Minibinder variants against an ANTAR domain-containing protein

Target sequence: MRETELHRIAELQAEVDQLKEAMASHAVVDQAIGMVVALGRVSPDEGWEILKEVSQHTNIKLRNIADLILVWGRRGDIPPDVRAALENSLDRHGPVQVPGAPRPAPAPSEAD

Starting binder sequence: SQYERDVQEAIDAYEEAAALIRAGADETAVVERFAARMDKFVPAEHRALFDEMLSNARETARDGTKQQVVDFLKGVMYFILQFLEDQQ

Structure prediction before any mutation:
């Protein structure tokens, strides 16, 4: 293997290590905001407001709401009450279906 | 490790996409290229989730600002990183 290729490999490894460390050290809420942005087509500011609203409605600390969203991204599991609060908050910021959420059956509407 | 290489590929794909969008490249083409690079990282149980995010990314590429597309793809990258972490 040429010296240039060895230097490139070492540089890439260092970059990956730095990114993993940044993700671990302070970014859980920021990652959750980004994931809400992708779920809801909302701005990052709206994603932040959505996390706060879900935290407030569920009485779960914001950091723990963020953790639950990350777990949902990994495993597809999220507590039903957190999912419902998330869906309600997304509806207030835009009419968006949360991926993997149970669909409520359409109710007949009397209002046309 | 393979995990570390896959993490780097996901990050590189996002950084490439963001740079191209900011430089004025065709946003739909950039989204499709990004999706193609990420496809191998999506486990079967998350396929429906990824397909919905990709549908939303395509709509954002048509209707949104450059910044909205970049922010959206960053969120998709974060989902991919969670898929990779679960698989290691």
């Amino acid at each position: 293997m040429r010296e240039t290729e060895l230097h490139r490999i070492a540089e890439l490894q260092a970059e990956v290590d730095q990114l993993k460390e940044a993700m671990a050290s302070h970014a859980v809420v920021d990652q959750a905001i980004g994931m809400v942005v992708a779920l809801g087509r909302v701005s990052p500011d709206e994603g932040w407001e959505i996390l706060k609203e879900v935290s407030q409605h569920t009485n779960i600390k914001l950091r723990n709401i963020a953790d639950l969203i990350l777990v949902w991204g990994r495993r597809g599991d999220i507590p039903p009450d957190v999912r419902a609060a998330l869906e309600n908050s997304l509806d207030r910021h835009g009419p968006v279906q949360v991926p993997g959420a149970p669909r409520p059956a359409p109710a007949p509407s009397e209002a046309d | 490790s393979q995990y570390e290489r896959d993490v780097q590929e996901a990050i590189d794909a996002y950084e490439e996409a963001a740079a191209l969008i900011r430089a004025g490249a065709d946003e739909t083409a950039v989204v499709e290229r990004f999706a193609a690079r990420m496809d191998k990282f999506v486990p079967a149980e998350h396929r429906a989730l990824f397909d919905e995010m990709l549908s939303n990314a395509r709509e954002t590429a048509r209707d949104g600002t450059k910044q909205q597309v970049v922010d959206f793809l960053k969120g998709v990258m974060y989902f991919i990183l969670q898929f990779l972490e679960d698989q290691q």

All structures and binding outcomes here are computer predictions, not measurements.

1. The first design combines E45K and D86G. Binder Glu45, in a loop, has no stable target contact, while Asp86 in helix 4 rests against target Arg74 and forms a salt bridge with Arg75. Predicted affinity is much higher, and this becomes the running best. Lys45 grazes both arginines, Gly86 grazes Arg74, and binder His46 gains a hydrogen bond to the backbone of target Gly73. Shedding two acids may let this end settle differently, but neither replacement can be credited alone.

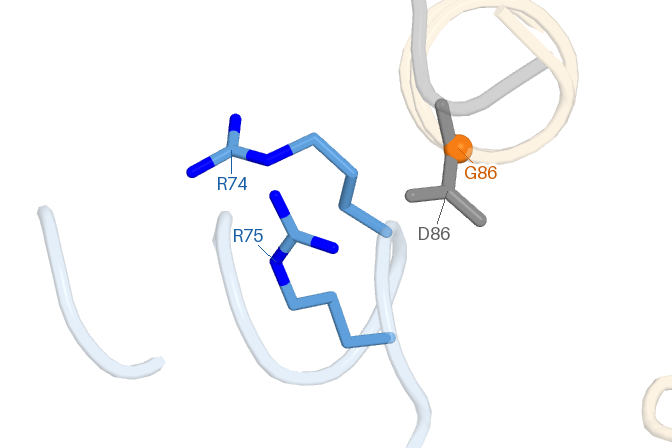
D86G beside target Arg74 and Arg75, with the old side chain gray, the new residue orange and target residues blue. These views use one predicted model apiece and draw its polar contacts as dashes; the text goes by what most predictions agree on, which may be fewer bonds.

2. F72E replaces a helix 4 ring lying against target Ala38 and Arg41. The predicted loss is large, and the running best stands. Glu72 reaches both residues and target Val37, but binder Tyr78 loses target Met35, and binder Phe79 loses Ala38 and Leu39. A carboxylate probably suits this mostly nonpolar patch poorly, despite the nearby arginine.

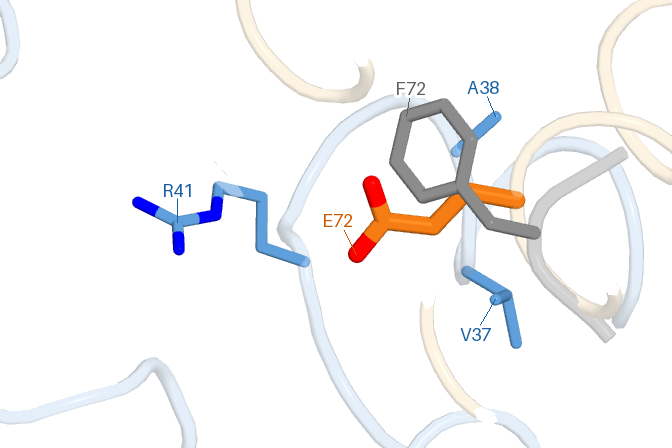
F72E with target Val37, Ala38 and Arg41.

3. G75K and E85L both alter helix 4. Binder Gly75 skims target Gly34, Met35 and Ala38, and Glu85 makes a salt bridge with target Arg74. Predicted affinity is far lower, so neither is kept. No reliable bound arrangement emerges. Lysine may not fit where glycine lets the helices approach closely, though its effect is not isolated.

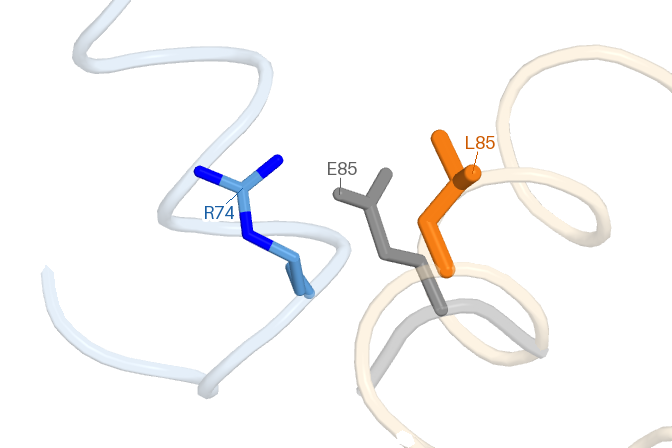
E85L near target Arg74, overlaid on the earlier design's pose.

4. Next come Y78E and Q82M, also in helix 4. Binder Tyr78 covers target Gly34, Gln31 and Met35; Gln82 sits among target Met35, Leu70, Gly73 and Arg74, hydrogen bonding to the last. A large predicted loss rules the pair out. The binder cannot be placed with confidence, perhaps because it lacks the aromatic surface, the hydrogen-bonding amide or both.

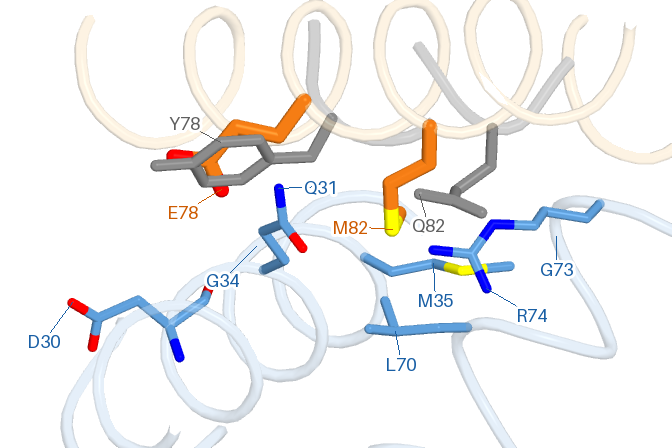
Y78E and Q82M with target Gln31, Gly34, Met35, Leu70, Gly73 and Arg74.

5. F79L is paired with Q82E. Binder Phe79, in helix 4, contacts target Met35, Ala38, Leu39 and Gly73, a turn away from Gln82 and its bond to target Arg74. The design is dropped, with much lower predicted affinity. Its position on the target is uncertain. Leucine may underfill the ring's space, and glutamate cannot donate hydrogen bonds as glutamine does.

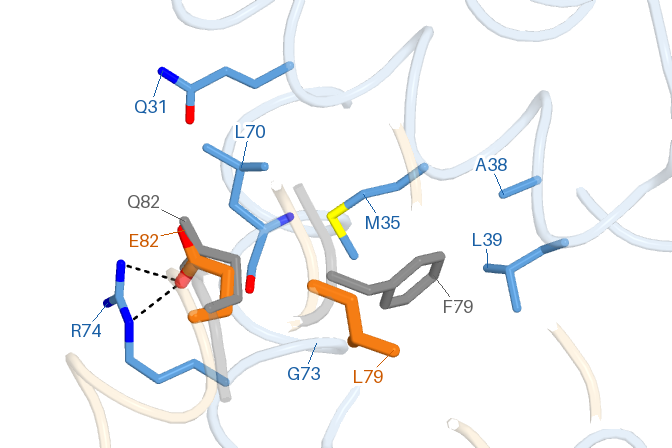
F79L and Q82E among target Met35, Ala38, Leu39, Gly73 and Arg74.

6. D71E lengthens a helix 4 acid that leans on target Pro44. Predicted affinity is essentially unchanged, and Asp71 stays. Glu71 meets the same proline, suggesting that either length serves.

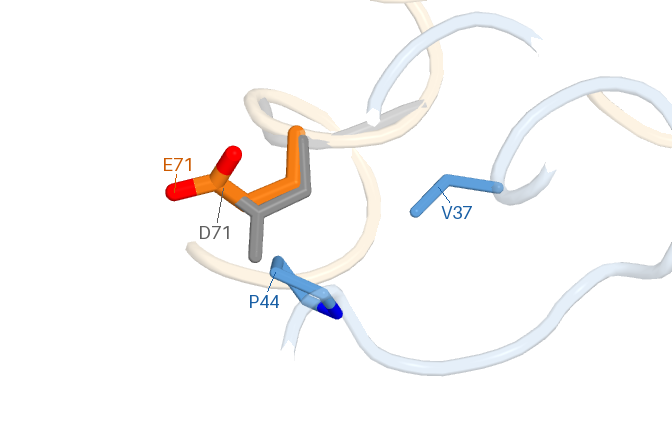
D71E near target Val37 and Pro44.

7. D63A replaces a helix 3 aspartate that forms a salt bridge with target Arg41. The prediction is about level with the running best, which is retained. Ala63 only brushes target Val98, and binder Glu59 and Thr60 also lose their salt bridge and hydrogen bond to Arg41. This polar network may add little, perhaps because water competes for the same groups.

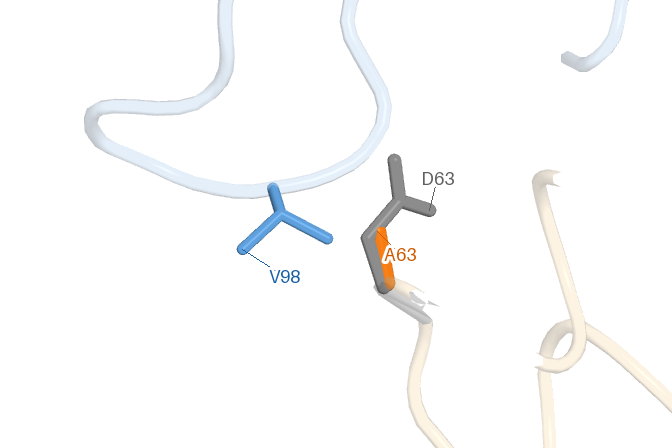
D63A near target Val98, with the old binder overlaid on the new pose.

8. E85R reverses the charge of the helix 4 glutamate paired with target Arg74. There is no clear predicted gain or loss, and Glu85 remains. Arg85 still lies along Arg74 despite their like charges, while binder Thr60 loses its bond to target Arg41. The salt bridge at position 85 appears dispensable.

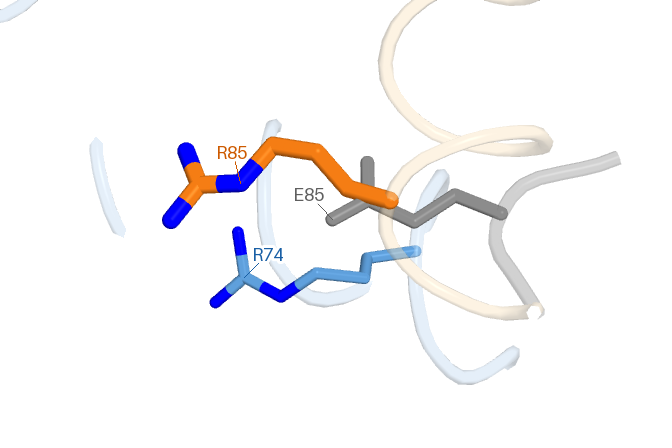
E85R beside target Arg74.

9. This design carries E52D in helix 3 and V76F in helix 4. Binder Glu52 makes glancing contact with target Arg103, as Val76 does with target Ala38. Predicted affinity is lower, and both are set aside. Asp52 has no consistent partner, Phe76 still only grazes Ala38, and binder Tyr78 loses target Gly34. The bulkier ring might shift helix 4, but the contacts offer no clear explanation.

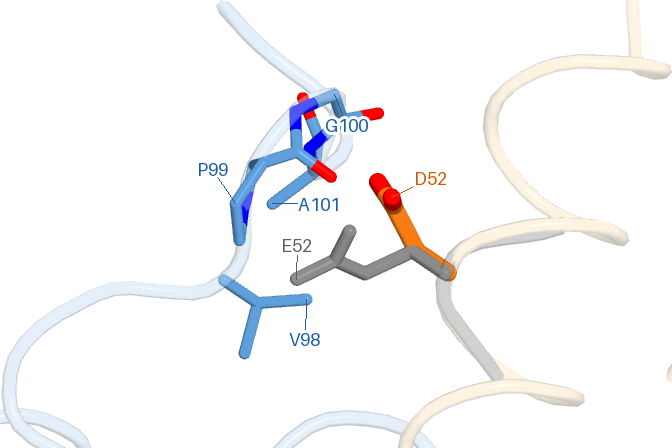
E52D with target Val98, Pro99, Gly100 and Ala101, the old binder overlaid on the new pose.

10. F72D and Y78N replace two helix 4 rings: Phe72, against target Ala38 and Arg41, and Tyr78, against target Gln31, Gly34 and Met35. The result is a large predicted loss, leaving the running best in place. No dependable complex is obtained. Small polar side chains probably cover this target helix poorly, and the acid at 72 echoes F72E.

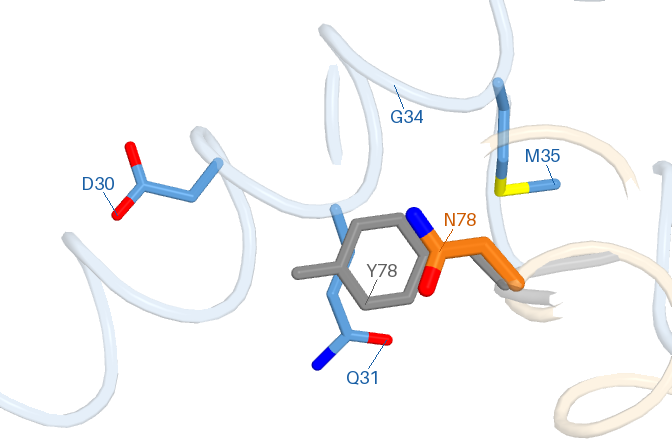
Y78N near target Asp30, Gln31, Gly34 and Met35, overlaid on the earlier design's pose.

11. F72I and F83V also replace two helix 4 rings: Phe72, against target Ala38 and Arg41, and Phe83, just reaching target Gly73. A large predicted gain makes this the running best. Ile72 keeps both partners, and Val83 lightly meets Gly73 and Arg74. Binder Lys45 gains contact with target Gly76 and a salt bridge to Asp77, and binder His46 bonds to the Arg74 backbone, although Tyr78 and Phe79 give up some packing. Smaller nonpolar side chains may let the binder reseat; which replacement matters more is unresolved.

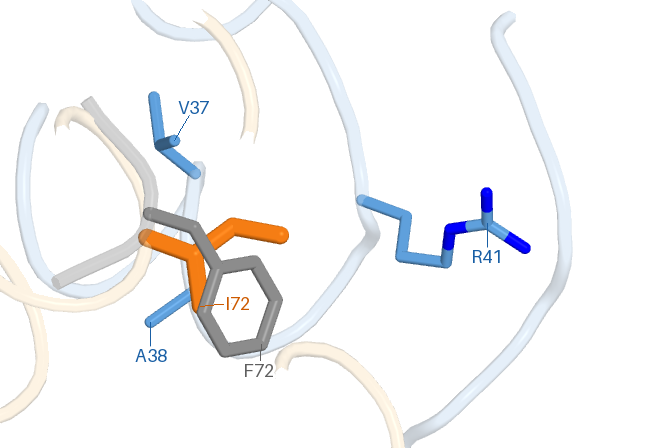
F72I with target Val37, Ala38 and Arg41.

12. G86T adds a side chain near the end of helix 4, where glycine hardly reaches target Arg74. Predicted affinity is lower, so Gly86 is kept. Thr86 makes fuller contact with Arg74, which does not itself explain the result. Glycine's small size or backbone freedom may be useful here.

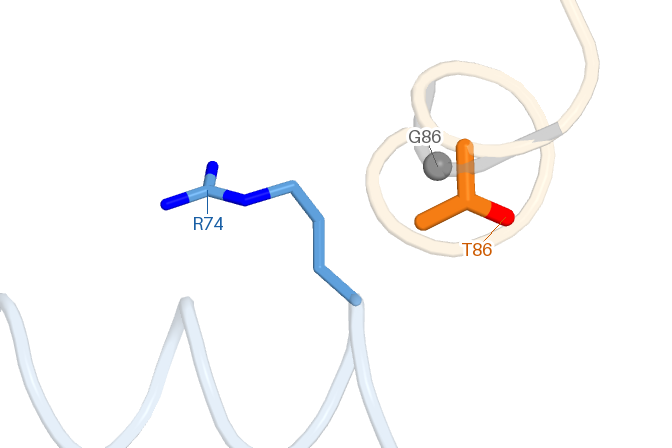
G86T beside target Arg74, with the old binder overlaid on the new pose.

13. Y78R and F79L change neighbors in helix 4. Binder Tyr78 now touches target Gln31, and Phe79 touches target Met35 and Gly73. With far lower predicted affinity, the pair is discarded. Arg78 retains Gln31, but Leu79 loses Met35. Binder Lys45 also parts from target Gly76 and Asp77, and Glu85 loses its salt bridge. The rings may help seat the helix, though neither is tested alone.

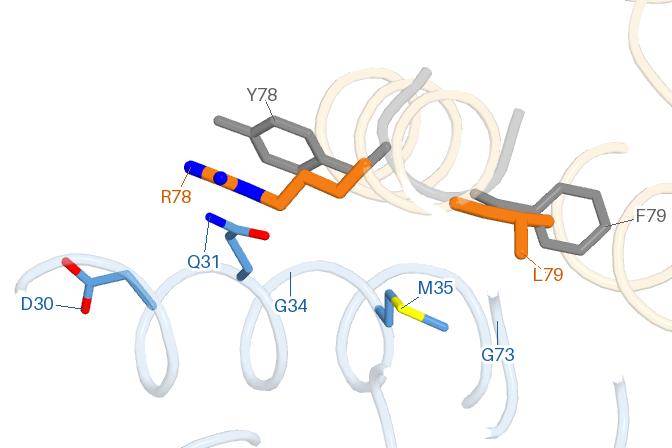
Y78R and F79L with target Gln31, Gly34, Met35 and Gly73.

14. I72W comes with E85Y, both in helix 4. Binder Ile72 sits against target Ala38 and Arg41, and Glu85 pairs with target Arg74. The predicted loss is large, and neither carries forward. Trp72 keeps only Ala38, Tyr85 touches Arg74 without a salt bridge, and binder Lys45 loses target Gly76. Since position 85 tolerates arginine in design 8, tryptophan's bulk is the likelier cause.

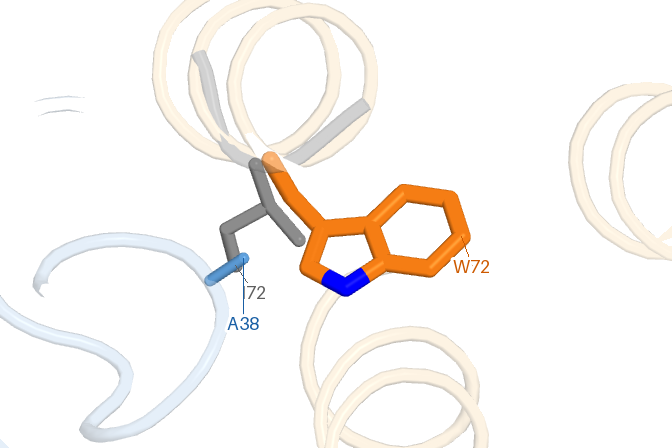
I72W at target Ala38, with the old binder overlaid on the new pose.

15. H46V replaces a loop histidine that hydrogen bonds to the backbone of target Gly73 and Arg74. Predicted affinity is higher, giving a new running best. Val46 lightly touches target Trp72, Gly73 and Gly76, while binder Lys45 loses its bond to the target Arg75 backbone and its links to Gly76 and Asp77. These contacts do not explain the predicted gain, though valine may cost less than histidine to remove from water.

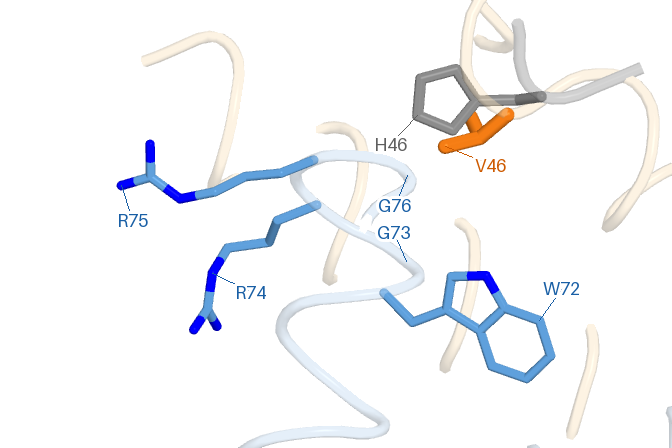
H46V among target Trp72, Gly73, Arg74, Arg75 and Gly76.

16. E52F replaces a helix 3 glutamate at the edge of target Leu39. Predicted affinity holds about steady, and Glu52 stays. Phe52 lies more fully against Leu39, but the added nonpolar contact seems to contribute little.

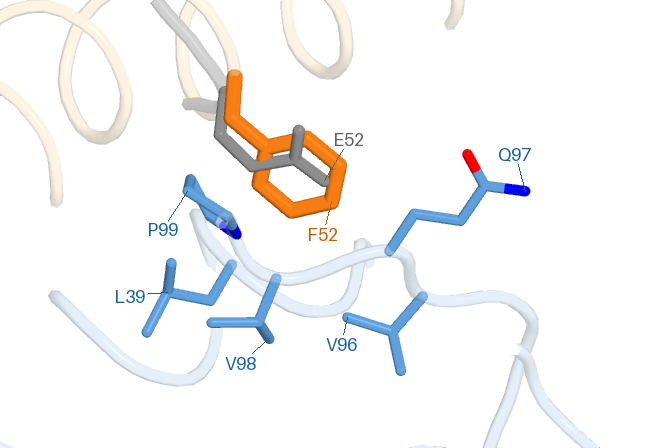
E52F with target Leu39, Val96, Gln97, Val98 and Pro99.

The best overall is design 15, which carries E45K, H46V, F72I, F83V and D86G. It has a confidently modelled interface and much higher predicted affinity than the start.

Final binder sequence: SQYERDVQEAIDAYEEAAALIRAGADETAVVERFAARMDKFVPAKVRALFDEMLSNARETARDGTKQQVVDILKGVMYFILQVLEGQQ

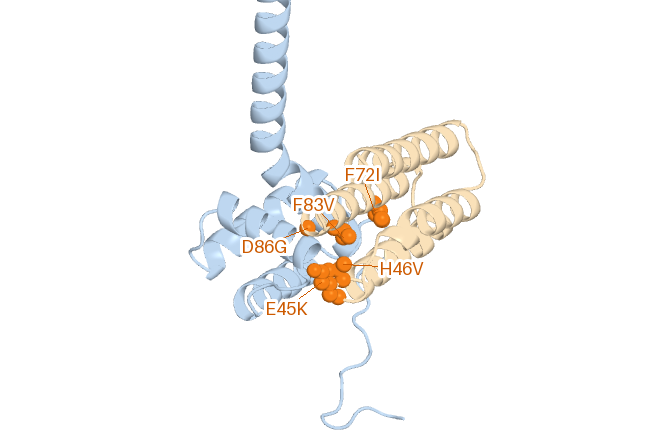
The final complex, with the target pale blue, the binder pale orange and side chains that differ from the start as orange spheres.

The predictions favor a binder that lays helix 4 across target Gln31, Met35, Ala38, Gly73 and Arg74. Binder position 72 does best with a medium-sized nonpolar side chain facing Ala38 and Arg41. Aromatic residues at 78 and 79, glycine at 75, and a glutamine at 82 that hydrogen bonds to target Gln31 and Arg74 all look worth keeping, although the evidence comes from paired replacements. From helix 3, binder Leu49 meets target Trp72, Met53 covers target Met35, Ala38 and Leu39, and Asn56 bonds to the target backbone; none of these three is varied.

At the binder's edges, the predictions prefer valine to histidine at 46 and glycine to threonine at 86, while Lys45 and Val83 each belong to a favorable pair. Positions 52, 63, 71 and 85 tolerate the single replacements tried, even where a salt bridge disappears. The predictions argue against an acid at 72 and, less certainly, against tryptophan there, bulk at 75 or 76, and removing the rings at 78 and 79.